Interviewer: The target is the ribbon-helix-helix protein CopG domain-containing protein from unclassified Bicaudaviridae, possibly just one domain of it.

Target sequence: MGKRIVSFRIERSAIELIDLKNQNRSSVIRDAINYLIQEGITNDDILKIALSIPIDEKKQASVKIDEETLDRLKQIAEENNIQVSELIRIAIWKLLLKEGAVSFAN

Starting binder: SEEERNEKLRKEAYKLLKEVEELMKKSGAYDENLLKMLRQFIDSAKSDDDFEHAEFILIFMINKLRKKQ

The two are predicted to dock like this:
């Protein structure tokens, strides 16, 4: 069972919000990915999340995930006509927005 | 130059926005407020990251609206 490093770009503000959780950054990102896979996501959900992402500078990031998880992300990304890197970004914002208590007014 | 690059990206985004508008009209899902918001987003874009986000939303909407046709 292999693991893969996946690169993506994400808003600086998302990284800042993740860091406020006082948890390992990569663990939070993996949690977001697993949450998206577990719950599923629709085209309408993706659009709603994308419209809620604040304008901000993007930073390069990466996450190590097992091949099984990456294969599932690829399937979901293909079903929704987006890149895996974009789906990871959507997964992160889905988690951050669900946590509502972190409201963007902070 | 950066200004020339930004104007090329802005023109491409406007073309995508026009495609979104046309598809909204065809599908009966015309949303003037959303189109205005997206136009303001494109008008104010200043960096590759801004245009990348705008294009992501616009291309995603085009694909979504085309499936309704």
């Amino acid at each position: 069972m292999g693991k893969r490093i996946v690169s993506f770009r994400i808003e600086r503000s998302a990284i800042e919000l993740i860091d406020l959780k006082n948890q390992n950054r990569s663990s939070v990102i993996r949690d977001a990915i697993n949450y998206l896979i577990q719950e599923g996501i629709t085209n309408d959900d993706i659009l709603k999340i994308a419209l809620s992402i604040p304008i901000d500078e993007k930073k390069q990031a990466s996450v190590k995930i097992d091949e099984e998880t990456l294969d599932r992300l690829k399937q979901i990304a293909e079903e929704n006509n987006i890149q895996v890197s974009e789906l990871i970004r959507i997964a992160i914002w889905k988690l951050l927005l669900k946590e509502g208590a972190v409201s963007f007014a902070n | 130059s950066e200004e020339e690059r930004n104007e090329k990206l802005r023109k491409e985004a406007y073309k995508l926005l026009k495609e979104v508008e046309e598809l909204m009209k065809k599908s009966g899902a015309y949303d003037e407020n959303l189109l205005k918001m997206l136009r303001q987003f494109i008008d104010s874009a200043k960096s590759d990251d801004d245009f990348e986000h705008a294009e992501f939303i616009l291309i995603f909407m085009i694909n979504k609206l085309r499936k309704k046709q």

Designer: The structures and binding changes discussed here are a computer model's predictions, not experimental observations.

Interviewer: With the starting binder as the reference, the first variant is M61Y. What does Met61 touch, and how does tyrosine fare?

Designer: Met61, on the binder's third helix, rests against the target's Leu47. The variant is predicted to bind worse. Tyrosine still meets Leu47, so a rigid ring with a polar tip may simply fit this greasy spot less well than a flexible methionine.

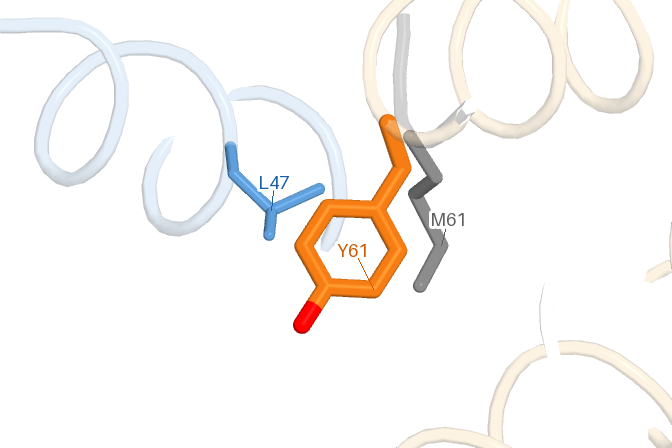
M61Y beside the target's Leu47, with the old side chain in gray, the new one in orange and the target in blue. Here and below, any dashes link polar atoms that lie close in one sampled model; the discussion ignores those that don't recur across predictions.

Interviewer: What about E52V, on the same helix?

Designer: The binder's Glu52 forms salt bridges with Arg9 and Lys58, both on target strands. With valine, the design scores far below the reference. The salt bridges disappear, leaving only a graze against Lys58. A short, neutral side chain cannot balance those positive charges, which probably explains the drop.

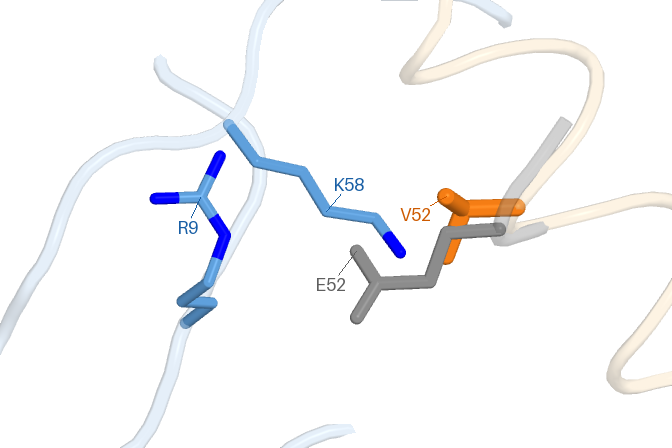
E52V with the target's Arg9 and Lys58.

Interviewer: And E52W, which puts a much larger residue there?

Designer: This again replaces the partner of the target's Arg9 and Lys58, and it comes out behind in the prediction, though less severely than valine. Tryptophan only brushes the target's Arg89. Since a small and a large neutral residue both fall short, the negative charge seems to be what matters.

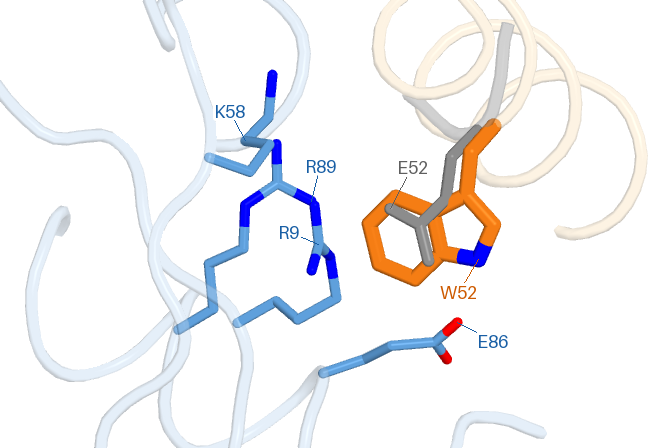
E52W among the target's Arg9, Lys58, Glu86 and Arg89.

Interviewer: One helical turn earlier, what happens with D49S?

Designer: The binder's Asp49 makes a salt bridge with the target's Arg9, lies against Lys58 and hydrogen bonds to that lysine's backbone. The edit is predicted to weaken binding. Serine has only glancing contact with the target's Asp56, Glu57 and Lys58. The binder's His53 gains contact with the target's Ile55, but that apparently cannot replace aspartate's well-placed polar bonds.

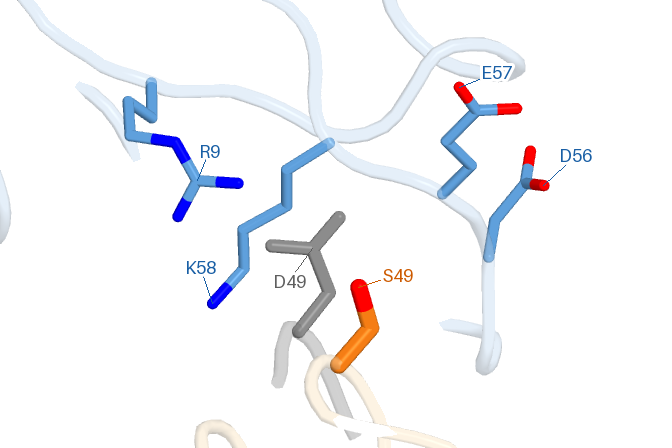
D49S with the target's Arg9, Asp56, Glu57 and Lys58.

Interviewer: How does M61K compare?

Designer: It swaps the methionine lying on the target's Leu47 for a similarly long but charged chain, and it scores below the reference. Lysine scarcely reaches Leu47, and the binder's Lys64 stops packing against the target's Asp44. Taken with tyrosine, this suggests the position prefers a side chain that is both flexible and nonpolar.

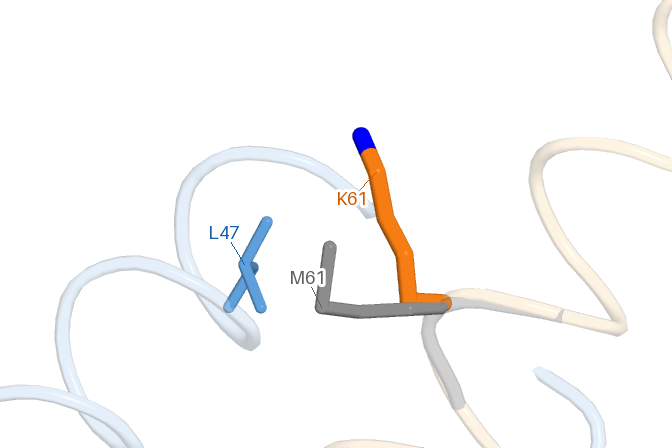
M61K near the target's Leu47.

Interviewer: Over on the binder's second helix, what does F41Y do?

Designer: Phe41 leans on Ile55, in a target loop. Adding a hydroxyl leaves predicted binding essentially unchanged, so the reference keeps phenylalanine. Tyrosine holds the same contact and finds no new partner, so the hydroxyl seems tolerated without contributing anything.

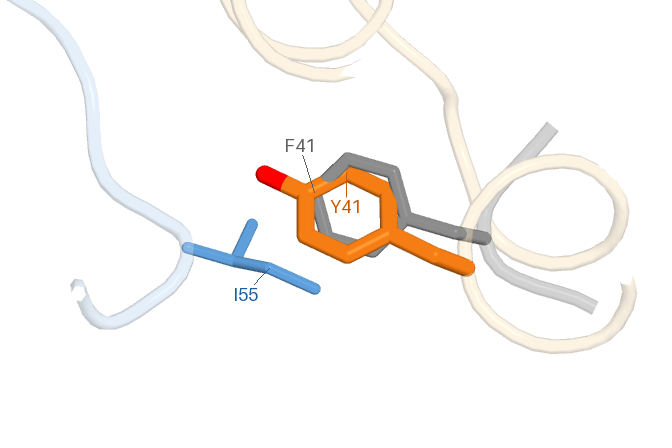
F41Y beside the target's Ile55.

Interviewer: D49E keeps the charge and lengthens the side chain by a carbon. What follows?

Designer: Aspartate here engages the target's Arg9 and the backbone of Lys58. The glutamate variant is predicted to bind worse. It loses those bonds and lies against the target's Glu57 instead, another acid. Serine lacks the charge and glutamate overshoots the length, so I infer that this position needs both charge and the proper reach.

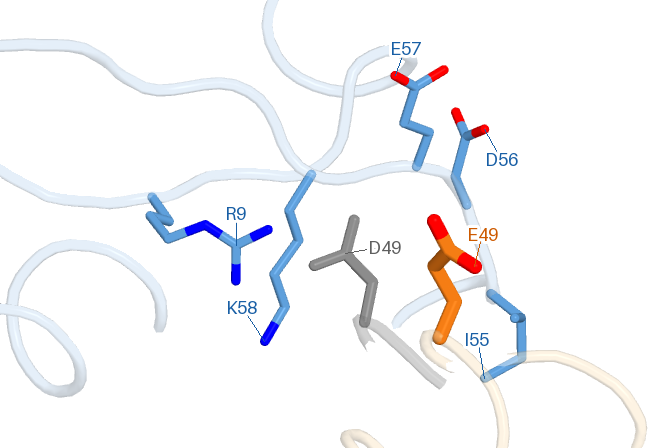
D49E with the target's Arg9, Ile55, Asp56, Glu57 and Lys58.

Interviewer: What about N63L, farther along the third helix?

Designer: The binder's Asn63 only skims Asn81, in a target loop. Leucine comes out far behind in the prediction, even though it sits more closely against Asn81. Pressing a greasy group onto a polar amide could be unfavorable, but the contacts alone don't account for so large a loss.

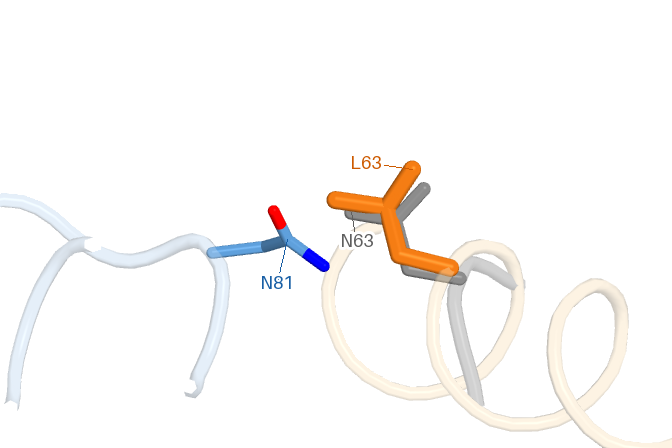
N63L next to the target's Asn81.

Interviewer: How does the design respond to F41V?

Designer: This trades the ring resting on the target's Ile55 for a small branched side chain. It is predicted to strengthen binding, and it becomes the reference. Valine hardly touches Ile55. Elsewhere, the binder's Asp49 gains contact with the target's Glu57, while its Lys64 loses packing against the target's Asp44. Those shifts offer no clear explanation. Perhaps dropping the ring, which phenylalanine and tyrosine share, lets the binder settle more comfortably against the loop.

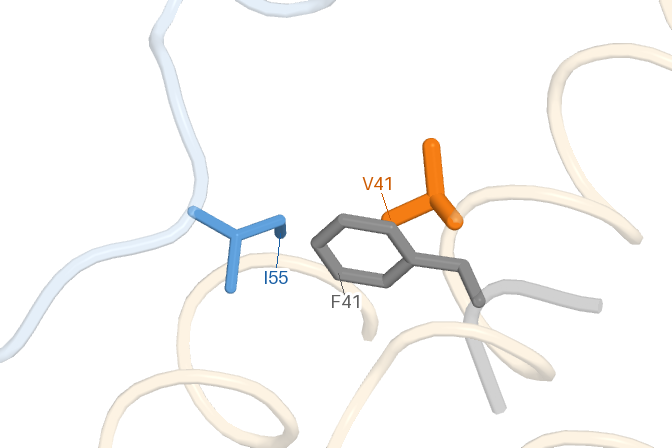
F41V near the target's Ile55.

Interviewer: With Val41 in place, what does M61Y do?

Designer: Met61 still sits on the target's Leu47, and tyrosine again scores below the reference. The ring keeps that contact, as before. Seeing this in both backgrounds supports the idea that the preference for methionine is local and independent of the edit at binder position 41.

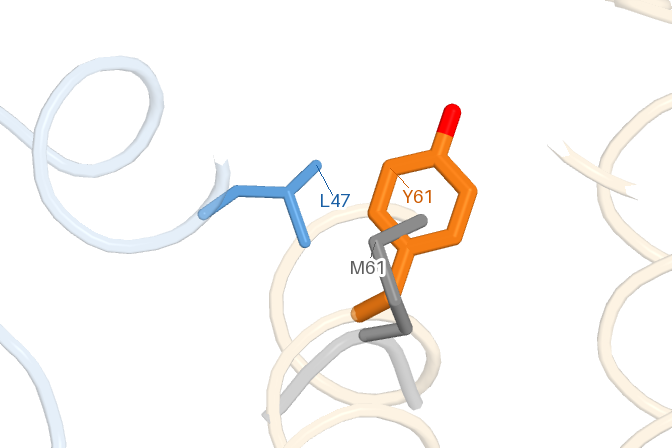
M61Y with the target's Leu47.

Interviewer: And R66K, near the binder's C-terminus?

Designer: Arg66 has no lasting contact with the target. The variant scores about level with the reference and is not carried forward. Lysine makes no lasting contact either, and exchanging one positive residue for another away from the interface plausibly changes little.

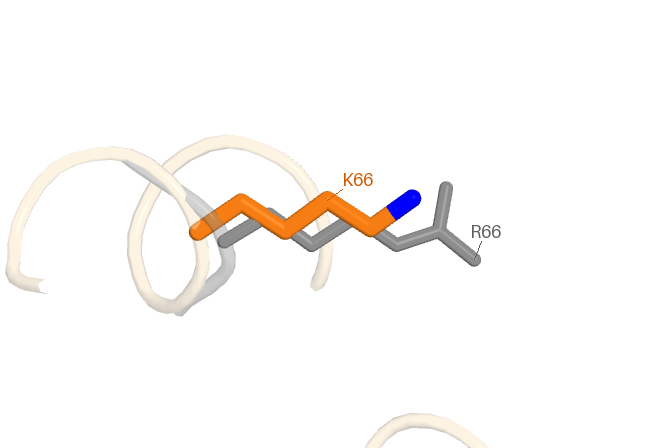
R66K, with no target residue near enough to be drawn.

Interviewer: What happens with F56G?

Designer: The binder's Phe56, midway along the third helix, nestles against the target's Ala50, Ile82, Glu86 and Ile90. Glycine is predicted to weaken binding sharply. The position no longer holds any persistent contact, and the binder's Asp49 loses its packing against the target's Glu57. The likely cost is leaving a mostly hydrophobic patch unfilled, though glycine can also loosen a helix.

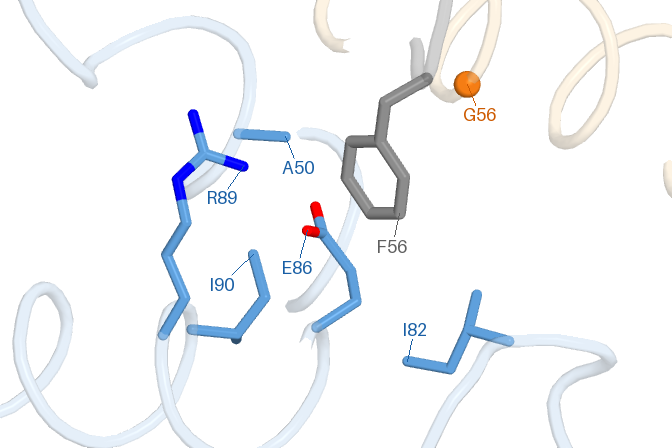
F56G with the target's Ala50, Ile82, Glu86, Arg89 and Ile90.

Interviewer: How about K64Q, which removes a positive charge?

Designer: In the reference, the binder's Lys64 lies against the target's Asn43 and forms a salt bridge with Asp44. Glutamine makes no real difference to predicted binding, so lysine stays. The Asn43 contact survives, but the salt bridge goes, as does the packing of the binder's Asp49 on the target's Glu57. This charge pair therefore looks dispensable, unlike those at binder position 52, perhaps because water competes readily for it.

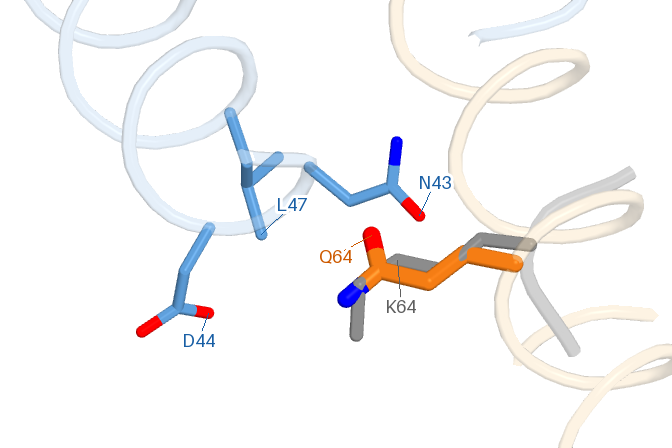
K64Q with the target's Asn43, Asp44 and Leu47.

Interviewer: Back on the second helix, what comes of L38Y?

Designer: The binder's Leu38 has only light contact with the target's Leu51. The tyrosine variant is predicted to bind much worse, despite fuller contact with Leu51. Its bulk may crowd the binder's own helices or bury a hydroxyl without a partner, though the contacts don't establish either. As with N63L, touching the target more does not guarantee a better prediction.

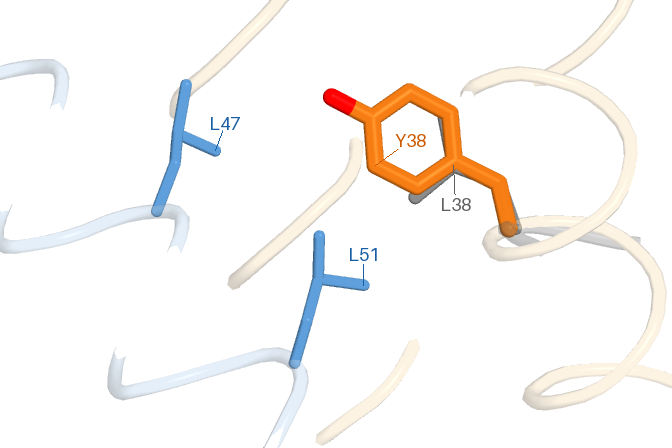
L38Y near the target's Leu47 and Leu51.

Interviewer: F56A uses a small residue that favors helices. How does it fare?

Designer: It removes the ring that covers the target's Ala50, Ile82, Glu86 and Ile90, and it scores far below the reference. The binder's placement becomes too uncertain to describe new contacts. Because helix-friendly alanine also suffers heavily, the missing ring is a better explanation for both edits here than glycine's flexibility.

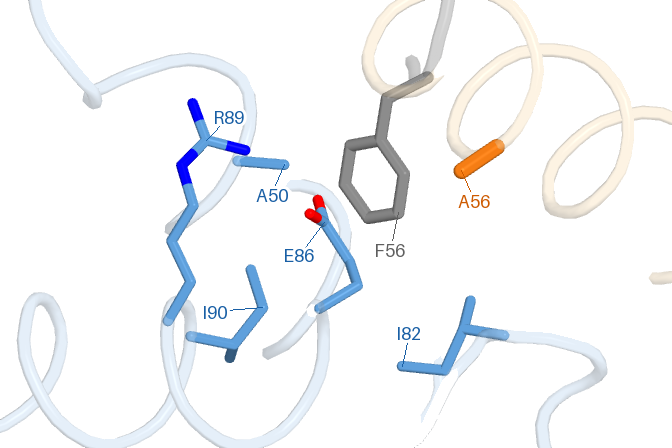
F56A with the target's Ala50, Ile82, Glu86, Arg89 and Ile90.

Interviewer: What does D50H do?

Designer: The binder's Asp50, early in the third helix, rests on the target's Ile55. Histidine comes out ahead in the prediction, and this variant becomes the reference. It keeps the Ile55 contact, extends to the target's Asp56 and hydrogen bonds to Glu57. The binder's Ser47 also gains a hydrogen bond to Glu57, although the binder's Asp49 now sits close to that like charge. The gain probably comes from replacing an acid beside an acidic loop with a residue that can donate a hydrogen bond.

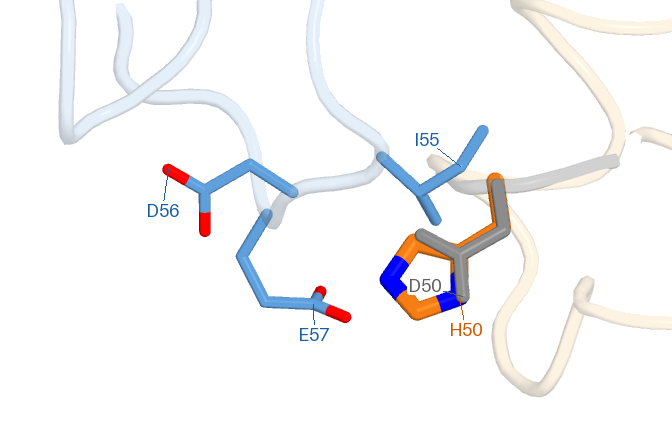
D50H with the target's Ile55, Asp56 and Glu57.

Interviewer: Which design is best overall?

Designer: The one carrying F41V and D50H. It is predicted to bind far better than the starting binder, and its interface is modelled with confidence.

Final binder: SEEERNEKLRKEAYKLLKEVEELMKKSGAYDENLLKMLRQVIDSAKSDDHFEHAEFILIFMINKLRKKQ

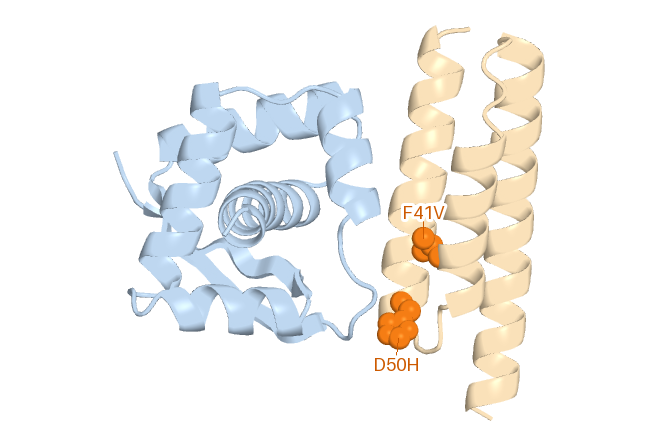
The final complex, with the target in pale blue, the binder in pale orange and the side chains that differ from the start as orange spheres.

Interviewer: So what does this target want from a binder?

Designer: The predictions favor a helix that covers its hydrophobic surface and places acids precisely beside its basic strand residues. On the binder, that means the large ring of Phe56 against the target's Ala50, Ile82 and Ile90, and flexible, nonpolar Met61 on Leu47. The binder's Leu34, Met37, His53, Ile57 and Phe60 also line the modelled interface, though no variant tests them.

Facing the target's Arg9 and Lys58, the favored binder residues are aspartate at 49 and glutamate at 52. Near the target loop from Ile55 to Glu57, they are a compact valine at 41 and a hydrogen-bonding histidine at 50. Binder positions 64 and 66 tolerate the mild swaps tried. The predictions argue against shrinking the binder's Phe56, neutralizing Asp49 or Glu52, lengthening Asp49, putting tyrosine or lysine at 61, and adding contact through tyrosine at 38 or leucine at 63.